Client: The target is the lasso peptide biosynthesis B2 protein from Rhodococcus: MSFQTTFERPNRHVSPGMRLLATVCIALSRLLIRLRVTVLVRVLTFLSRTARAANHWQAERSRDAVVVSSIYCAEQNGCLLRSTSASLLCLVRYRRWPAWVVGVQSREPFAAHAWIEVDKVPVGEAKLIAQFRPLIEVPGRP

The starting nanobody is: QVQLVETGGGLVQPGGSLRLSCTASGFDFRDNFMTWYRQAPGKQRELVAVIDVELGKTNYTDSVRGRFTISRDNTKNMVYLQMNSLKPEDTAVYYCNVLGNKSWGQGTQVTVSS

Predicted starting complex, target first:
């Protein structure tokens, strides 16, 4: 018998301490994403200079903690909050920065999406992200 | 109240050049992404080029990379598309837009034919 074929997921191994950090990063990100996009990009660029690029495990665990800690960050509409929070959490927890990326849809409707990457590979959402062309990339230091 | 007016289209031979212009009003031009899309008969509208107006960052669909250049003039609130080495497959109505705006202007027809 298959265990799971729908929205239900296996439990994620996210410690209470990591959930607390994620919650703080989500709260900070809610303030940041109210800024105009250009200002947000400048702030994230400044932060990204303080850290070397994340590896896949660091980025994935950061994203997972954000998704587990906020239902809104788990939803498709929450891409800006999710991606910003994951980058902040990765910086705070691991002192590393996953590339923060905004792209635009290749076909109408004209829309933007935000995500994180390691080595040009999206962390999560790969199928959705294939529809988008990157415009802004905010990587960590090499 | 976003207004976008595309101009500069026309008929041109293969290998020729055109420069499209987009006059933008009704929004904060400097804090936006501006785009060119095109729609060939019977096809979906597709992205051609995008520019972050303030930062000047650009990207292009693969079929036009190296031939088309998007640029802007922040003092005139204008965006341009310089199209070089035009091919018959570039024939389409070209539209400019701003990110988040779901309305389209009339566009400008570009026809590449011998």
């Amino acid at each position: 018998m298959s265990f799971q074929t729908t929205f239900e997921r296996p439990n994620r191994h996210v410690s209470p301490g990591m959930r607390l950090l994620a919650t703080v990063c989500i709260a900070l990100s809610r303030l940041l994403i109210r800024l105009r996009v250009t200002v947000l990009v400048r702030v994230l660029t400044f932060l990204s200079r303080t850290a070397r690029a994340a590896n896949h495990w660091q980025a994935e665990r950061s994203r997972d903690a954000v998704v587990v800690s906020s239902i809104y960050c788990a939803e498709q509409n929450g891409c800006l909050l999710r991606s910003t929070s994951a980058s902040l959490l990765c910086l705070v927890r691991y002192r590393r920065w996953p590339a923060w990326v905004v792209g635009v849809q290749s076909r109408e409707p004209f829309a933007a999406h935000a995500w994180i990457e390691v080595d040009k590979v999206p962390v999560g959402e790969a199928k959705l992200i294939a529809q988008f062309r990157p415009l802004i990339e905010v990587p960590g230091r090499p | 109240q976003v207004q976008l007016v595309e101009t500069g289209g026309g008929l041109v031979q293969p290998g020729g050049s055109l420069r499209l212009s987009c006059t933008a009003s009704g929004f904060d031009f400097r804090d936006n992404f501006m785009t060119w899309y095109r729609q060939a008969p019977g096809k979906q509208r597709e992205l051609v080029a995008v520019i972050d107006v303030e930062l000047g960052k650009t990207n292009y669909t693969d079929s036009v990379r190296g031939r088309f250049t998007i640029s802007r003039d922040n003092t005139k609130n204008m965006v341009y598309l310089q199209m070089n080495s035009l091919k018959p497959e570039d024939t389409a109505v070209y539209y400019c837009n701003v990110l988040g705006n779901k309305s389209w202007g009339q566009g400008t027809q570009v026809t590449v034919s011998s």

Consultant: All structures and outcomes here are computed predictions, and none has been confirmed by experiment.

Client: Numbering each chain sequentially, the first trial changes the binder's CDR2: T to F at position 58 and N to Q at position 59. T58 grazes target L135, while N59 rests against target R133 and hydrogen-bonds to the P134 backbone.

Consultant: The predicted effect is negative, so the starting design remains the incumbent, the best so far. No reliable pose emerges, leaving the cause unclear.

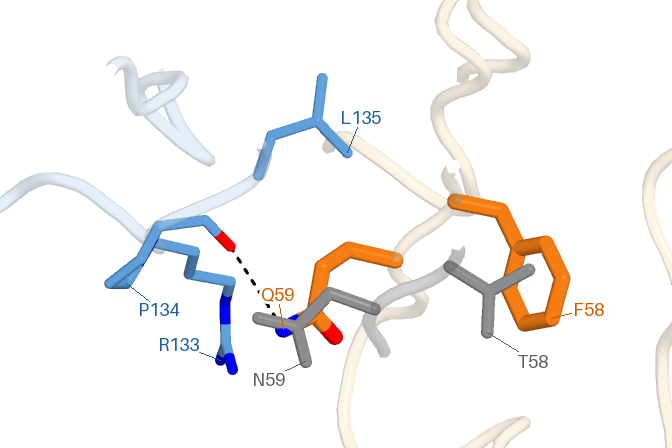
T to F at position 58 and N to Q at position 59, with old side chains gray, new ones orange, and target R133, P134 and L135 blue. Here and below, any dashes link polar atoms that lie close in one sampled model; the description keeps to bonds found in a majority of the models.

Client: What about L to W at position 55 and G to S at position 100? L55 contacts target helix residue V41, and G100 in CDR3 brushes target F110.

Consultant: The pair comes out behind in the prediction. W55 still meets V41 and S100 has no stable contact, so the added bulk apparently gains nothing.

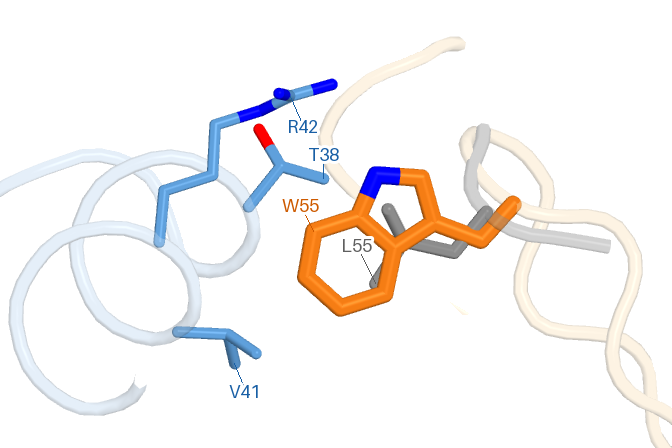
L to W at position 55, with target T38, V41 and R42.

Client: And L to P at position 55 with L to F at position 99? L55 touches target V41, while L99 in CDR3 nestles against target V104, F110, A111 and A112.

Consultant: This is predicted to bind far worse, with no dependable pose. Proline may distort CDR2, or phenylalanine may crowd its site.

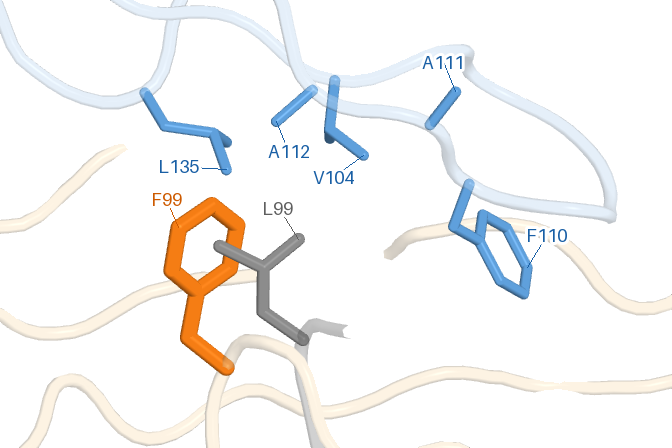
L to F at position 99, with target V104, F110, A111 and A112.

Client: Next come T to H at position 35 and L to W at position 99. T35 in CDR1 lacks a stable contact, and L99 occupies that same nonpolar patch.

Consultant: The predicted effect is strongly negative, and the binder's placement is uncertain. A second aromatic at 99 faring badly suggests limited room, though histidine could contribute.

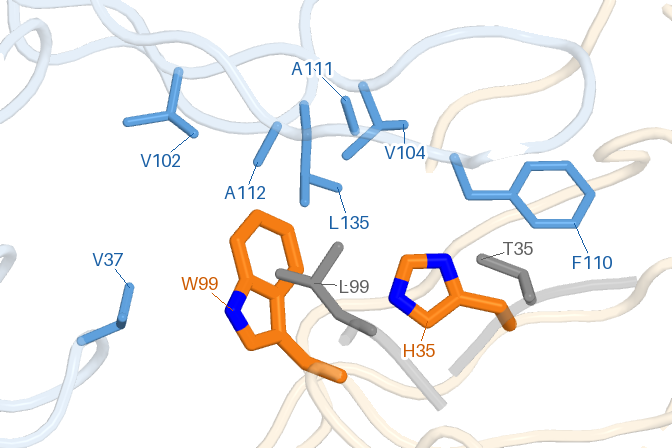
T to H at position 35 and L to W at position 99, with target V104, F110, A111 and A112.

Client: How about D to Y at position 28 and N to V at position 59? D28 in CDR1 has no steady partner, whereas N59 engages target R133 and P134.

Consultant: They fall far behind in the prediction, without a trustworthy pose. Valine's side chain cannot hydrogen-bond to P134, which may matter.

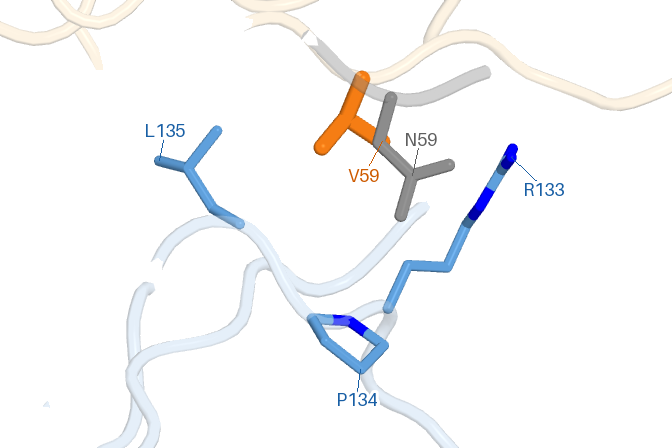
N to V at position 59, with target R133, P134 and L135.

Client: Take D to Q at position 31 and N to Y at position 59. D31 in CDR1 forms a salt bridge with target R36, and N59 bonds to target P134.

Consultant: Together they are predicted to be very harmful. The pose is unresolved, but losing either the charge or the small amide could be responsible.

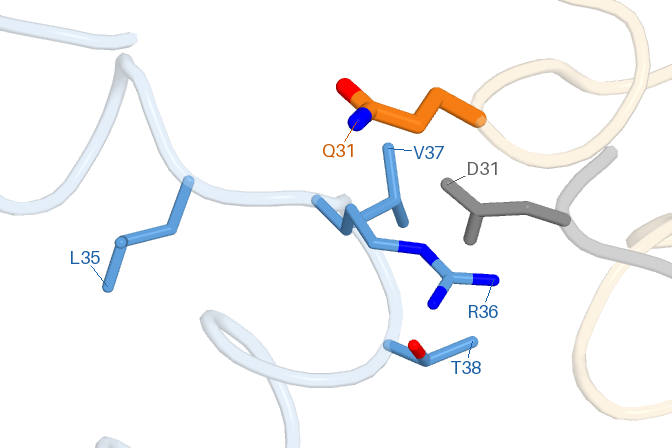
D to Q at position 31, with target R36, V37 and T38.

Client: What of E to D at position 54 and L to V at position 99? E54 in CDR2 leans on target T38, and L99 on the patch around target V104.

Consultant: The predicted effect is positive, and both substitutions enter the incumbent. D54 adds a hydrogen bond to T38, while V99 keeps target V104, A111 and A112 but releases F110. Shorter side chains may fit more comfortably, though neither can be credited alone.

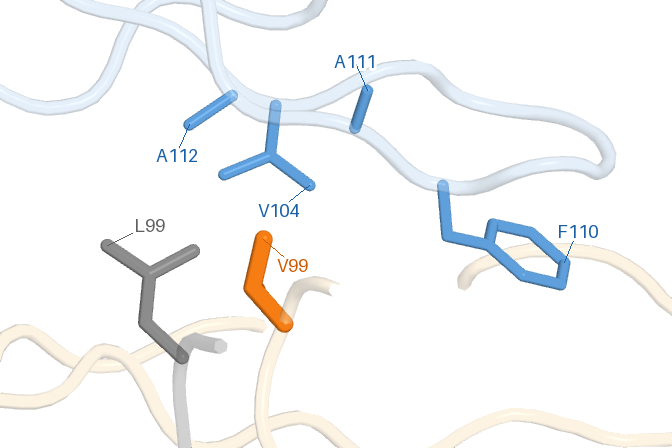
L to V at position 99, with target V104, F110, A111 and A112.

Client: Now CDR2 gets D to Y at position 52 and K to L at position 57. D52 only skims target V37, L135 and I136, and K57 skims L135.

Consultant: This is predicted to bind better and becomes the incumbent. Y52 settles against all three and hydrogen-bonds to the side chain and backbone of target T38, while L57 covers L135 and I136. Replacing charges beside nonpolar surface probably helps. Binder D31 also gains a bond to the V37 backbone, although L55 leaves target V41.

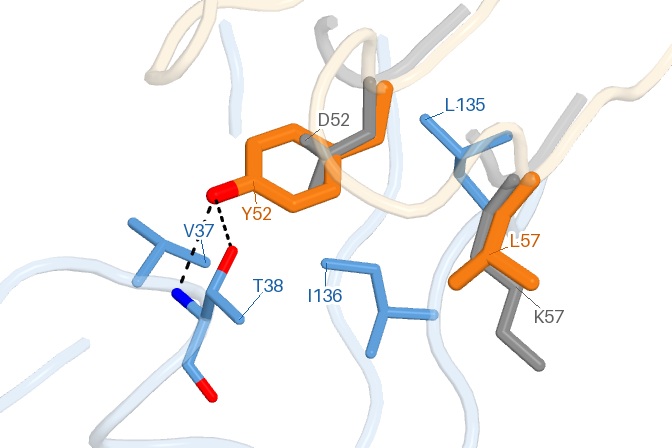
D to Y at position 52 and K to L at position 57, with target V37, T38, L135 and I136.

Client: Then D to Q at position 28 and Y to W at position 52? In the incumbent, D28 salt-bridges target R36, and Y52 has those T38 bonds.

Consultant: The prediction puts this trial behind. Q28 loses R36, which pairs with binder D31 instead. W52 reaches target V41 but makes neither T38 bond, so broader packing may not repay the lost polar contacts.

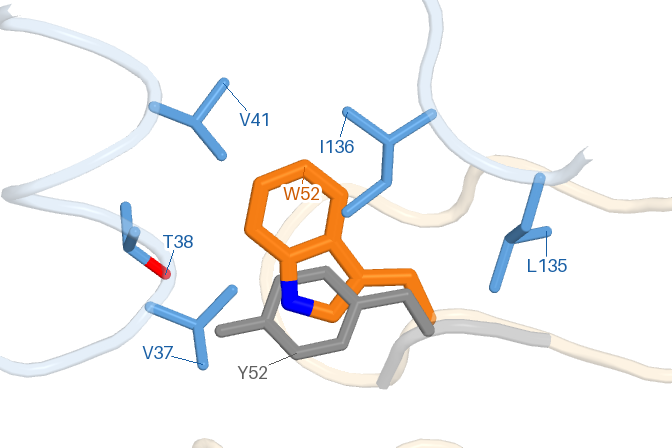
Y to W at position 52, with target V37, T38, V41, L135 and I136.

Client: Consider R to L at position 30 and V to P at position 50. R30 in CDR1 grazes target R36, and V50 in CDR2 lies against target strand residues V104 and L135.

Consultant: The pair is predicted to be helpful and is carried forward. Both positions keep their contacts, so the reason is not obvious. Removing a positive charge near R36 may help, as may new packing of binder L47 and L55 on target V104 and V41, respectively, although L57 loses L135.

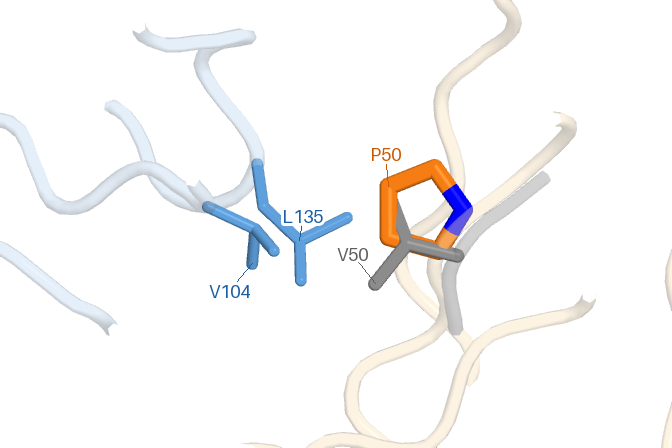
V to P at position 50, with target V104 and L135.

Client: What happens with D to Y at position 54 and N to Y at position 59? The old residues hydrogen-bond to target T38 and P134, respectively.

Consultant: Predicted binding is far worse. Both tyrosines touch those partners without bonding, and binder Y52 loses its bond to the T38 side chain. Ring packing seems a poor replacement for these hydrogen bonds.

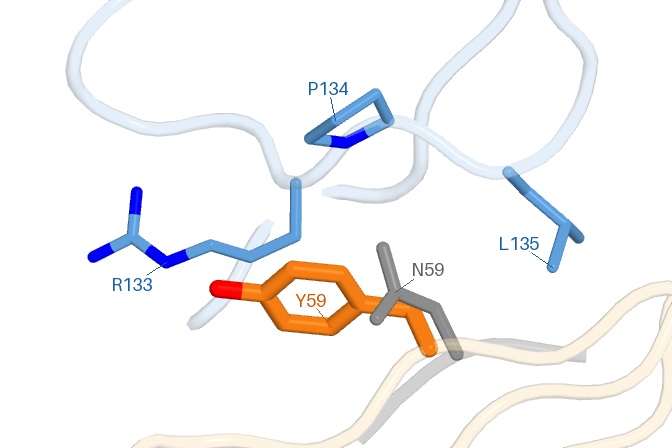
N to Y at position 59, with target R133, P134 and L135.

Client: And T to S at position 58 with N to D at position 59? T58 brushes target L135, and N59 sits against positively charged target R133 while bonding to P134.

Consultant: It comes out behind in the prediction. D59 gains a salt bridge to R133 but loses the P134 bond, plausibly because aspartate cannot donate a hydrogen bond as asparagine does.

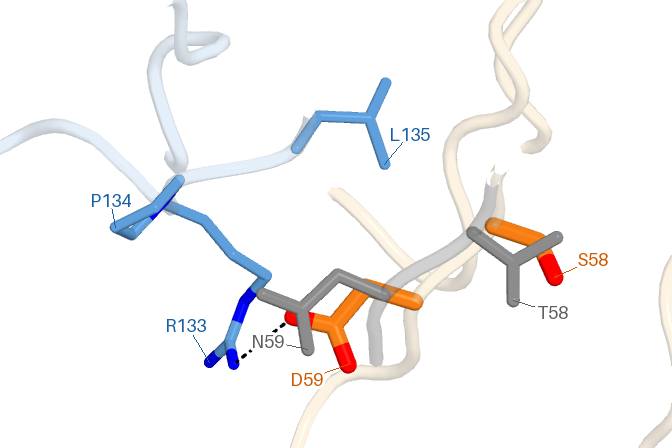
T to S at position 58 and N to D at position 59, with target R133, P134 and L135.

Client: How do I to F at position 51 and L to N at position 55 fare? I51 in CDR2 hardly reaches target L135, while L55 now contacts target T38 and V41.

Consultant: Their predicted effect is strongly negative. F51 stays peripheral, N55 only grazes target V41 and I136, and binder Y52 loses both T38 bonds. Leucine's nonpolar contact may help seat the loop against the helix.

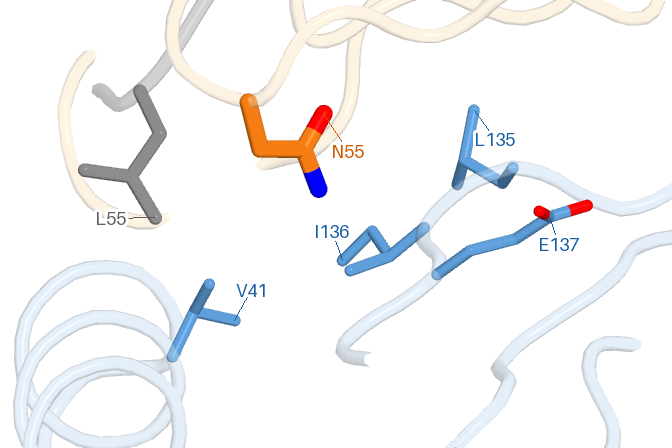
L to N at position 55, with the old binder overlaid on the new pose, beside target V41, L135 and I136.

Client: What about D to E at position 28 and Y to W at position 52? D28 pairs with target R36, and Y52 bonds to target T38.

Consultant: This is predicted to be harmful. E28 loses R36 despite keeping its charge, and W52 again packs without the T38 bonds. Both tryptophan trials also alter position 28, so the causes stay entangled.

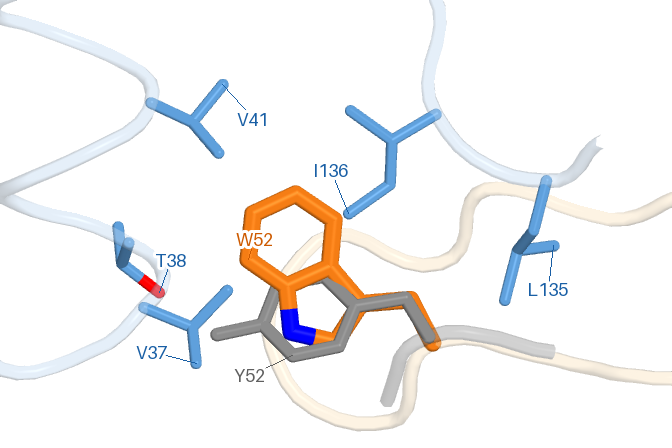
Y to W at position 52, beside target V37, T38, V41, L135 and I136.

Client: And T to I at position 58 with N to L at position 59? T58 skims target L135, and N59 engages target R133 and P134.

Consultant: It lands far behind in the prediction. L59 keeps R133 but lacks the P134 bond, I58 adds nothing, and binder contacts shift elsewhere. Again the amide appears important, though no trial changes it alone.

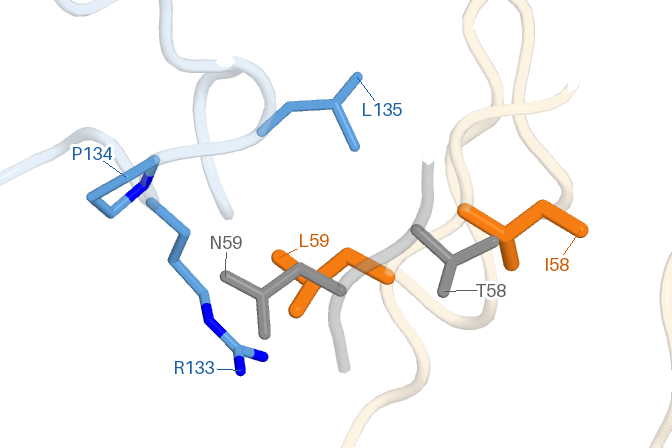
T to I at position 58 and N to L at position 59, with target R133, P134 and L135.

Client: Which design is best overall?

Consultant: The incumbent carrying L30, P50, Y52, D54, L57 and V99. It has a confidently modelled interface and is predicted to bind far better than the start: QVQLVETGGGLVQPGGSLRLSCTASGFDFLDNFMTWYRQAPGKQRELVAPIYVDLGLTNYTDSVRGRFTISRDNTKNMVYLQMNSLKPEDTAVYYCNVVGNKSWGQGTQVTVSS

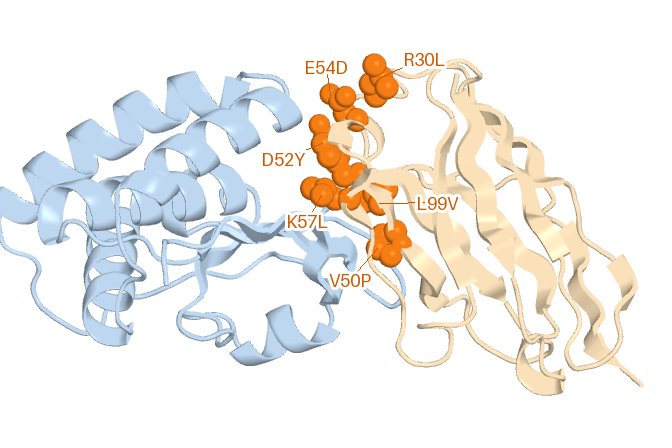
The final complex, with the target pale blue, the binder pale orange and side chains that differ from the start as orange spheres.

Client: What does this target want from a binder?

Consultant: The predictions favor nonpolar cover for target V104, L135 and I136, supplied by binder F33, L47, P50, Y52, L57 and a compact V99. At the target helix, they favor Y52 and D54 hydrogen-bonding to T38, with L55 against V41. The binder's acidic D28 and D62 pair with target R36 and R133, its N59 amide bonds to the P134 backbone, and its framework Y37, R45 and W104 meet target F110.

Because substitutions come in pairs, individual preferences are inferences. Still, the predictions argue against aromatics at 99, replacing N59 or L55, and trading the hydrogen bonds at 52 or 54 for bulk.